The target was D-arabinose 5-phosphate isomerase from Enterobacteriaceae, possibly a single domain of it.

Target sequence: MKKILPAPHPAGALGARLLNKVHHLMRRDDAIPQVALTASVMDAMLELSRTGLGLVAVCDAQQQVQGVFTDGDLRRWLVGGGALTTPVNEAMTTGGTTLQAQSRAIDAKEILMKRKITAAPVVDENGKLTGAINLQDFYQAGII

Starting nanobody, numbered sequentially along the chain: EVQLVESGGGLVQAGGSLRLSCVASGITIEGDIMAWYRQPPGNERDWVATILDGITEYADSVKGRFTVSRDNAKNTLYLQMNSLEPEDTATYYCWDFRGNIWGQGTLVTVSS

Co-folded model of the target and the binder:
């Protein structure tokens, strides 16, 4: 197993400068796991599976994040006998942690670790969904 | 590599029965969420049934007529279709949540 060196190095900080913000690392566009508030649990299940990130952002018509729907939420819903046709807003976790696109990558990683969550939606300064990221994305970029 | 292969489709008269199979390879279906979907000719893909362990759910249009089940030892998902109607004519697809893999489909034609 390959050992990952700490970054940045004092003399070799180019990587840290190129990948030091959340928006440098985040999933974008079609890779963002999202559904509308009017979506069903079934729609969210398909989106969870498609994107494989472990969560889906649930957004209103203004792209404001109202909640998240996770792999765990899905399994609990099914085990509890919930219908797949139910609107996702009845099964989601309301609110949830979001990250700011312009925040430093290392600070965002610390938020995920402190809150013991593996992934989060990324929003801009107006609260609009603009990305998503998970802990694996930080590891793959060398941000430990 | 994950593959899902459906079989068992064919031509059947209304009121008849068919059993579809979906053999999975490259993935273990135990503990996975799996589903059957169908695409009627010229229409969008419609949900039919979902299974997670012993928990099943069905579209209203097939409740009481269709039964989804699995055989973990054979790594195979089944759809038992009874009291078939012409409206059940479609290509039937198997899907798995873990890999987001769709099968190639098996055609069911129900004649009146």
């Amino acid at each position: 197993m390959k050992k990952i060196l700490p970054a940045p190095h004092p003399a070799g900080a180019l990587g840290a400068r190129l990948l030091n913000k959340v928006h440098h690392l985040m999933r974008r566009d079609d890779a963002i796991p999202q559904v509308a508030l009017t979506a069903s649990v079934m729609d969210a299940m398909l989106e969870l599976s498609r994107t494989g990130l472990g969560l889906v952002a649930v957004c209103d018509a203004q792209q404001q994040v109202q909640g998240v729907f996770t792999d765990g939420d899905l399994r609990r819903w099914l085990v509890g006998g919930g219908a797949l046709t139910t609107p996702v807003n009845e099964a989601m976790t309301t609110g949830g942690t979001t990250l700011q696109a312009q925040s430093r990558a290392i600070d965002a990683k610390e938020i995920l670790m402190k809150r013991k969550i593996t992934a989060a939606p990324v929003v801009d300064e107006n609260g609009k969904l603009t990305g998503a990221i998970n802990l694996q994305d930080f590891y793959q970029a060398g941000i430990i | 590599e994950v593959q899902l292969v459906e079989s068992g489709g064919g031509l059947v008269q209304a009121g008849g029965s068919l059993r579809l199979s979906c053999v999975a390879s490259g993935i273990t279906i135990e503990g996975d969420i799996m589903a059957w979907y169908r695409q009627p000719p010229g229409n969008e893909r419609d949900w039919v049934a979902t299974i997670l362990d012993g928990i099943t759910e069905y579209a209203d249009s097939v409740k009481g007529r269709f039964t989804v089940s699995r055989d973990n030892a054979k790594n195979t998902l089944y759809l038992q279709m009874n009291s078939l109607e012409p409206e059940d004519t479609a290509t039937y697809y198997c899907w798995d949540f873990r890999g987001n893999i769709w099968g190639q489909g098996t055609l069911v034609t129900v004649s009146s």

All structures and binding effects here are model predictions, and experiments might show otherwise.

## Trial 1: Position 100

The first edit put tyrosine in place of the binder's Asn100, a CDR3 residue that hydrogen-bonded to the target's Ser49 and rested against Ser49 and Arg50. Introducing it sharply lowered predicted affinity. The variant could not be placed reliably on the target, perhaps because the ring was too bulky for this spot. The starting design remained the template, the best design so far.

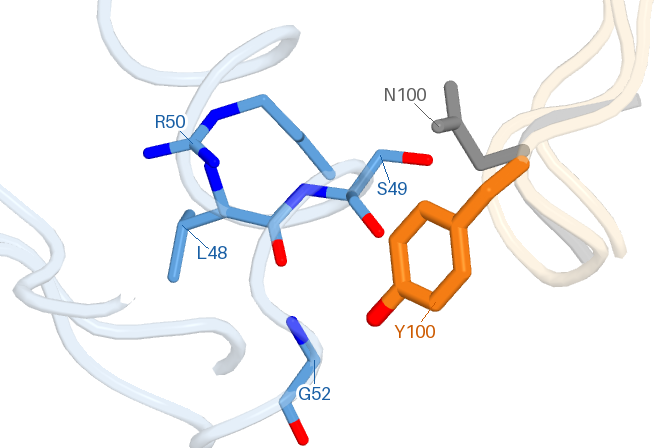
Tyrosine (orange) in place of Asn100 (gray), overlaid on the earlier pose near the target's Ser49 and Arg50 (blue). The close-ups each come from a single predicted structure, whose polar contacts are dashed; the text counts only contacts that most of the models share.

## Trial 2: Positions 31 and 95

Arginine went in place of both Gly31 in CDR1 and Trp95 in CDR3. The glycine's backbone had hydrogen-bonded to the target's Arg75, while the tryptophan covered its Met45, Leu46 and Ser49. The pair was predicted to weaken binding greatly and was dropped. No dependable binding position emerged. A charge on the greasy patch under Trp95 was a plausible cause, though the edits were not tested apart.

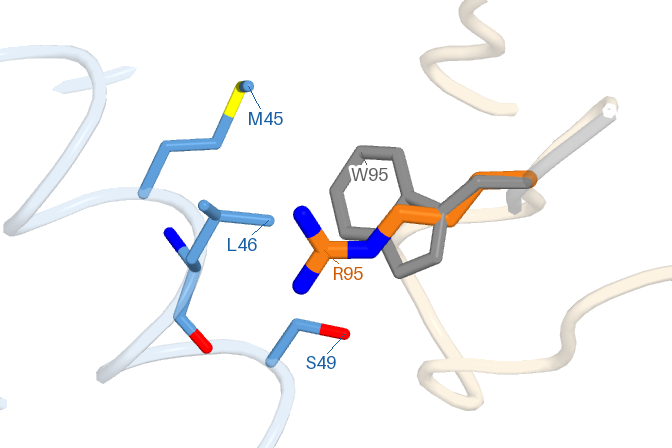
Arginine in place of Trp95, overlaid on the earlier pose beside the target's Met45, Leu46 and Ser49.

## Trial 3: Positions 50 and 100

This trial put isoleucine in place of Thr50, a CDR2 residue touching the target's Leu84, and glycine in place of Asn100, the partner of its Ser49 and Arg50. The modelled grip tightened, and the variant became the template.

Ile50 reached the target's Met45 as well as Leu84, but Gly100 only grazed Ser49, and the binder's Glu57 stopped leaning on Leu84. Extra hydrophobic contact may have helped, although neither edit could be credited alone.

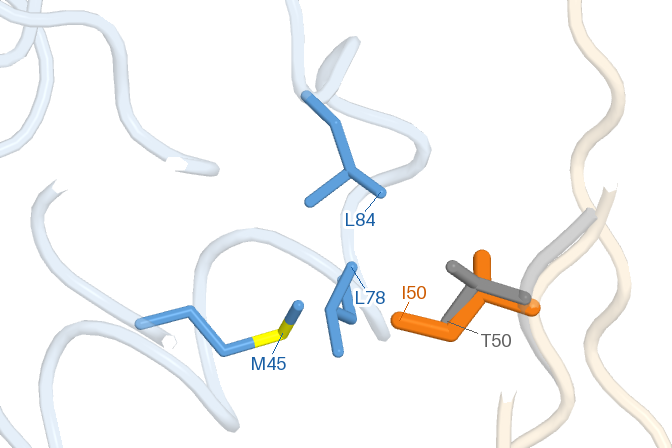
Isoleucine in place of Thr50, with the target's Met45, Leu78 and Leu84.

## Trial 4: Positions 96 and 97

In CDR3, lysine went in place of Asp96 and valine in place of Phe97. Asp96 had only brushed the target's Ser49. Phe97 had nestled among the target's Met45, Leu48, Ser49, Asp71 and Leu74, with a backbone hydrogen bond to Ser49. Predicted affinity decreased steeply, so the template stood.

The modelled position was too uncertain to read. Valine probably could not fill the ring's space, but the neighboring charge reversal may also have hurt.

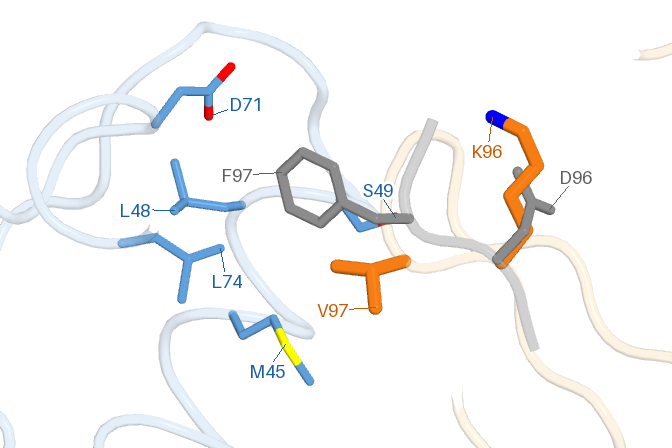
Valine in place of Phe97 and lysine in place of Asp96, overlaid on the earlier pose near the target's Met45, Ser49 and Leu74.

## Trial 5: Positions 57 and 95

Glutamine went in place of Glu57, a CDR2 residue that touched the target's Ala83 and hydrogen-bonded to its Leu84 backbone. Leucine also went in place of Trp95, over the target's Met45, Leu46 and Ser49. Introducing these edits lowered computed affinity, and neither was kept.

Gln57 bonded to the backbone of the target's Gly82, while Leu95 reached only Ser49. The binder's Ile50 gained the target's Leu78, but Phe97 lost its hold on Leu48 and Ser49, hydrogen bond included. The tryptophan may therefore have both covered the helix and braced the nearby phenylalanine.

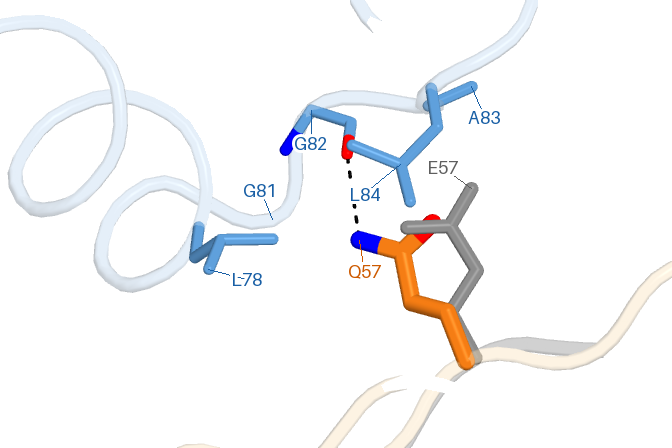
Glutamine in place of Glu57, beside the target's Gly82, Ala83 and Leu84.

## Trial 6: Position 100

Next came leucine in place of Gly100, which had scarcely met the target's Ser49. This was predicted to cut binding severely, and the glycine stayed. The variant found no convincing placement. As with tyrosine, a bulky, largely nonpolar side chain seemed a poor fit beside the target's polar Ser49 and Arg50.

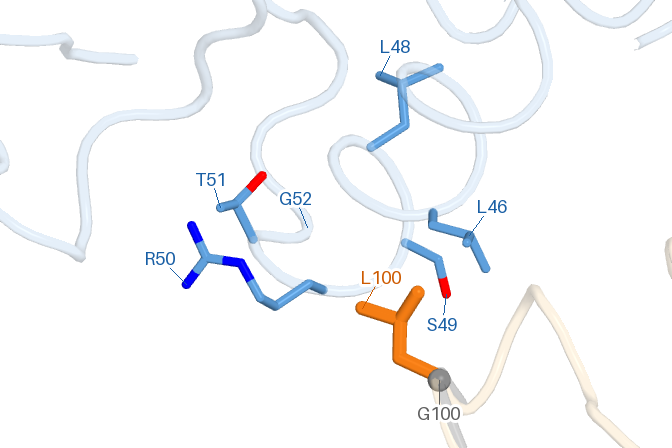
Leucine in place of Gly100, overlaid on the earlier pose near the target's Ser49 and Arg50.

## Trial 7: Position 55

The edit was leucine in place of Ile55, a CDR2 residue lying against the target's Leu78 and Val79. The modelled grip loosened greatly, leaving the template unchanged.

Leu55 kept Val79 but lost Leu78, and the binder's Glu57 lost its hydrogen bond to the target's Leu84 backbone. Leucine is the same size as isoleucine but branches farther from the backbone, so shape probably mattered more than greasiness.

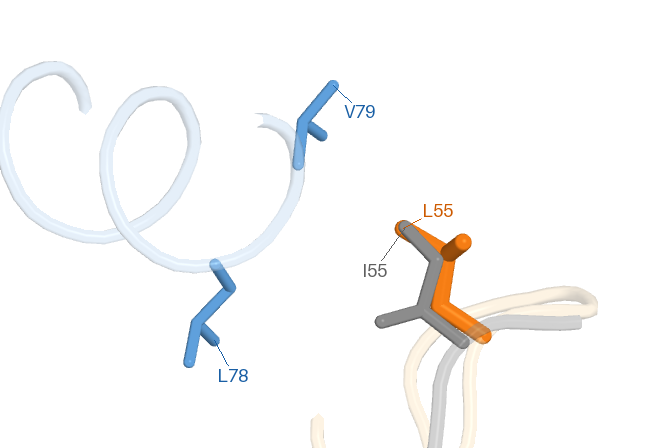
Leucine in place of Ile55, with the target's Leu78 and Val79.

## Trial 8: Positions 31 and 100

Arginine went in place of Gly31 and asparagine in place of Gly100. In the template, these glycines only skimmed the target's Arg75 and Ser49, respectively. Predicted affinity increased, and both edits were carried forward.

Arg31 hydrogen-bonded to Arg75 through its backbone, and Asn100 recovered its bond to Ser49 and its contact with Arg50. Either could have supplied the gain. That Arg31 was tolerated here also suggested that Arg95 had been the trouble in trial 2.

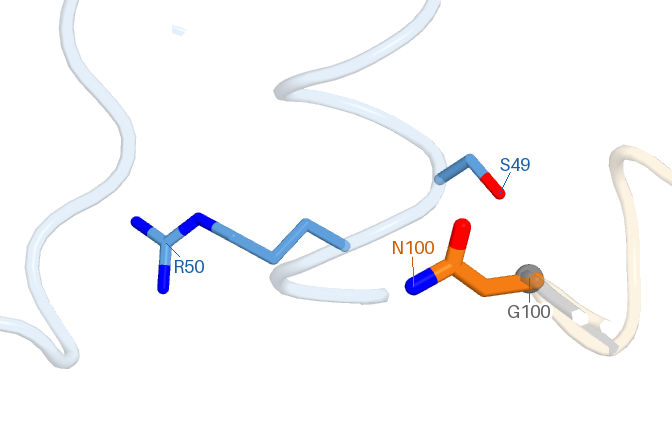
Asparagine in place of Gly100, beside the target's Ser49 and Arg50.

## Trial 9: Position 50

This trial put glutamate in place of Ile50, which sat against the target's Met45 and Leu84. Introducing it drastically lowered predicted affinity, and it was discarded. No trustworthy complex emerged. Burying a carboxylate among hydrophobic residues strips away its water without offering a partner, which likely explained the loss.

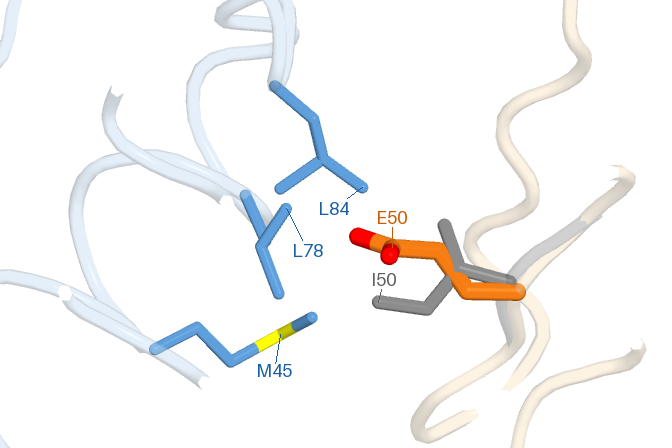
Glutamate in place of Ile50, overlaid on the earlier pose among the target's Met45, Leu78 and Leu84.

## Trial 10: Position 57

Glutamine went in place of Glu57 again, this time alone. The glutamate had touched the target's Ala83 and bonded to its Leu84 backbone. The edit was predicted to strengthen binding and joined the template.

Gln57 traded those contacts for a hydrogen bond to the backbone of the target's Gly82. Unlike a carboxylate, its neutral amide can donate to a backbone carbonyl, which may have suited this loop. The result pointed to Leu95 as the likely liability in trial 5.

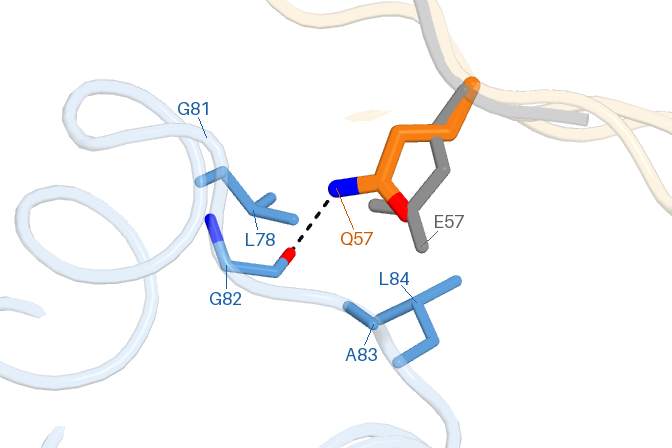
Glutamine in place of Glu57, with the target's Gly81, Gly82, Ala83 and Leu84.

## Trial 11: Positions 97 and 100

Tryptophan went in place of Phe97, in the target's pocket between Met45 and Leu74, and tyrosine in place of Asn100, next to its Ser49 and Arg50. The computed grip slackened considerably, and the template was retained.

Trp97 held most of the old contacts but lost Met45. Tyr100 still touched Ser49, but gave up the hydrogen bond and Arg50. Tyrosine alone had been damaging in trial 1, so the tryptophan's share was unclear.

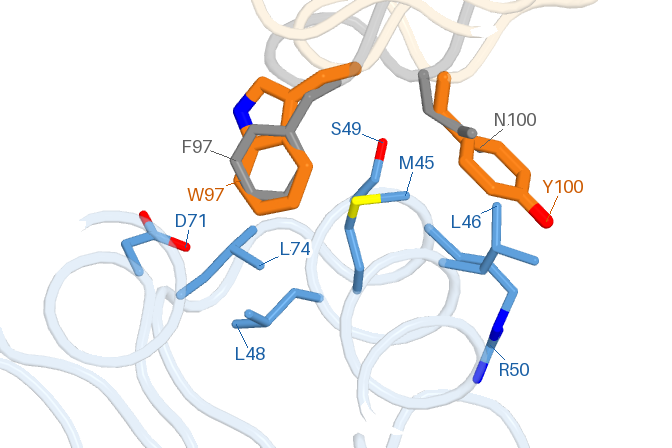
Tryptophan in place of Phe97 and tyrosine in place of Asn100, with the target's Met45, Ser49, Arg50 and Leu74.

## Trial 12: Position 50

Methionine went in place of Ile50, the binder's contact with the target's Met45 and Leu84. Predicted affinity was roughly maintained, and the template kept isoleucine. Met50 stayed on Leu84 and swapped Met45 for Leu78, while the binder's Gln57 picked up the target's Ala83. One hydrophobic contact apparently served about as well as another.

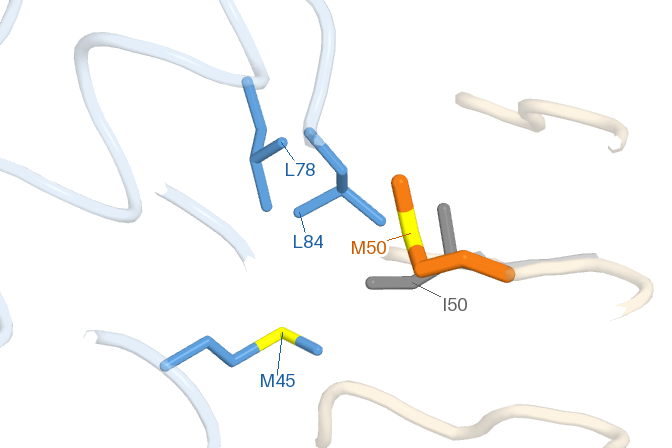
Methionine in place of Ile50, among the target's Met45, Leu78 and Leu84.

## Trial 13: Position 100

The edit was threonine in place of Asn100, which bonded to the target's Ser49 and lay against its Arg50. Introducing it reduced modelled affinity, so asparagine stayed.

Thr100 preserved those interactions and added a hydrogen bond to the Ser49 backbone, so the contacts did not explain the decline. Possibly its branching near the backbone strained a loop shape that glycine and asparagine adopted more easily.

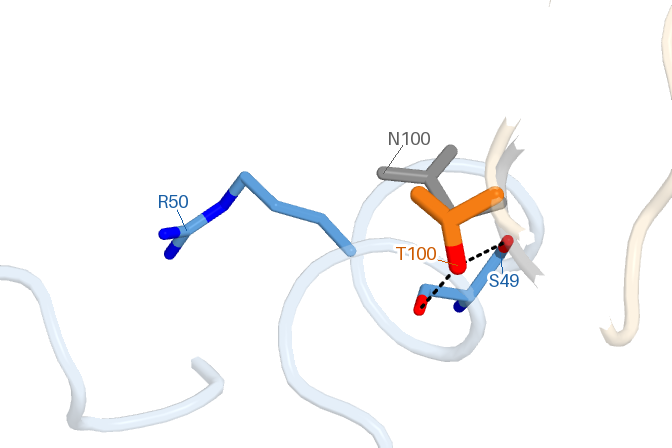
Threonine in place of Asn100, beside the target's Ser49 and Arg50.

## Trial 14: Positions 55 and 100

Valine went in place of Ile55, against the target's Leu78 and Val79, and aspartate in place of Asn100, against its Ser49 and Arg50. Together they were predicted to leave binding about intact, and the template did not change.

Val55 made only faint contact with Leu78 and Val79, while the asparagine-shaped Asp100 reproduced the old interactions. Valine shares isoleucine's branching, which may be why it seemed easier to accommodate than leucine, though opposing effects could have cancelled.

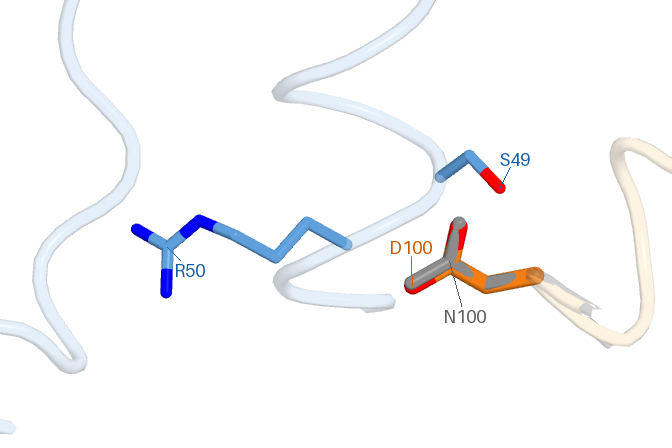
Aspartate in place of Asn100, with the target's Ser49 and Arg50.

## Trial 15: Positions 52 and 97

Isoleucine went in place of Leu52, a CDR2 residue resting on the target's Arg75 and Leu78. Asparagine went in place of Phe97, which filled the target's pocket beside Ser49. The predicted grip loosened dramatically, and both edits were dropped.

Ile52 kept Arg75 but shifted from Leu78 to Val79. Asn97 retained only the backbone bond to Ser49. The emptied pocket was the likelier cause, but a cost from Ile52 could not be excluded.

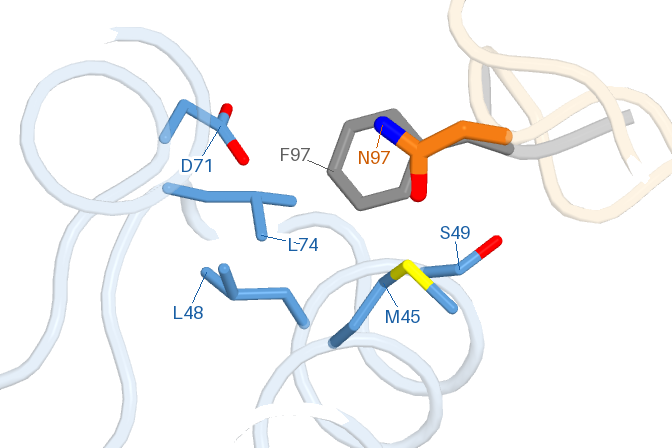
Asparagine in place of Phe97, near the target's Met45, Leu48, Ser49, Asp71 and Leu74.

## Trial 16: Position 50

Threonine, the starting residue, went back in place of Ile50, which touched the target's Met45 and Leu84. Computed affinity held about steady, and isoleucine remained in the template.

Thr50 touched only Leu84, and the binder's Gln57 gained the target's Ala83. Reaching Met45 from here thus seemed dispensable in this template, casting doubt on it as the explanation for trial 3.

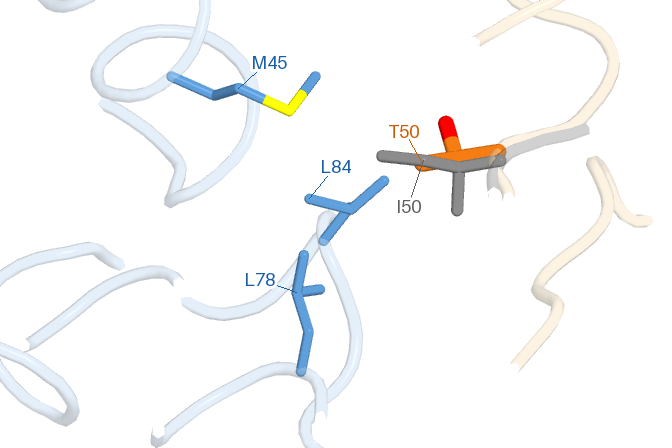
Threonine in place of Ile50, with the target's Met45, Leu78 and Leu84.

## Trial 17: Position 33

Phenylalanine went in place of Ile33, a CDR1 residue seated against the target's Leu74 and Leu78. Introducing it lowered predicted affinity substantially, and it was not kept.

Phe33 held both leucines and added the target's Met45. However, the binder's Ile50 moved from Met45 to Leu78, and Arg31 lost its backbone bond to the target's Arg75. The ring probably crowded its neighbors out of position.

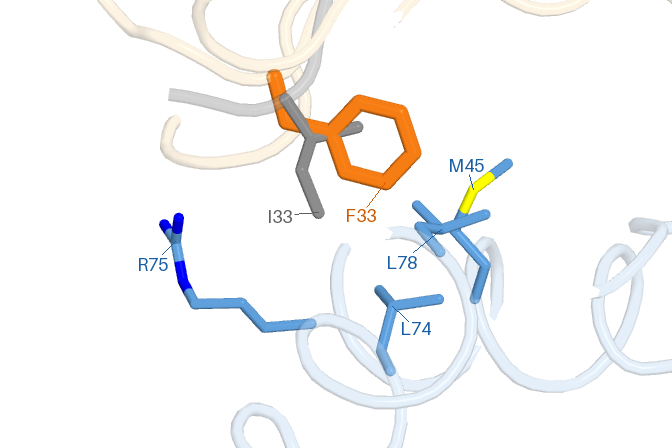
Phenylalanine in place of Ile33, among the target's Met45, Leu74, Arg75 and Leu78.

## The resulting design

The best design was the template from trial 10, with arginine in place of Gly31, isoleucine in place of Thr50 and glutamine in place of Glu57. It was predicted to bind far better than the starting nanobody, with a confidently modelled interface.

Final sequence: EVQLVESGGGLVQAGGSLRLSCVASGITIERDIMAWYRQPPGNERDWVAIILDGITQYADSVKGRFTVSRDNAKNTLYLQMNSLEPEDTATYYCWDFRGNIWGQGTLVTVSS

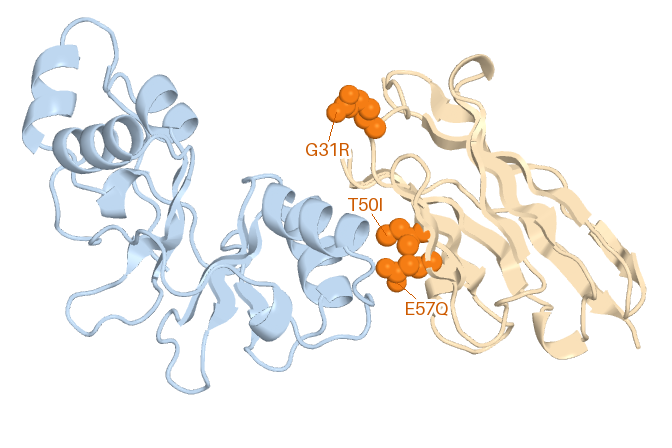
The final complex, with the target pale blue, the binder pale orange and the side chains that differ from the start as orange spheres.

## What this target wants

The predictions favored close-fitting hydrophobic cover of the target's helices. The binder's Trp95 lay over Met45 and Leu46, and Phe97 filled the pocket lined by Met45, Leu48 and Leu74. Every variant that replaced either fared worse, although each carried another edit. The binder's Ile33, Leu52 and Ile55 converged on the target's Leu78, while framework Trp47, never varied, covered its Met42 and Leu84. Binder position 50 accepted isoleucine, methionine or threonine, all uncharged.

For polar contacts, the models favored glutamine at binder position 57, bonding to the target's Gly82 backbone, and asparagine, or perhaps aspartate, at 100 beside its Ser49 and Arg50. Position 31 bonded to the target's Arg75 through the backbone, so a need for arginine itself was not established.

The predictions argued against charge on the hydrophobic patch, a ring at binder position 33, leucine at 55, smaller side chains at 95 or 97, and bulky or branched ones at 100. An added contact was no guarantee of better predicted binding, especially when it displaced a neighbor.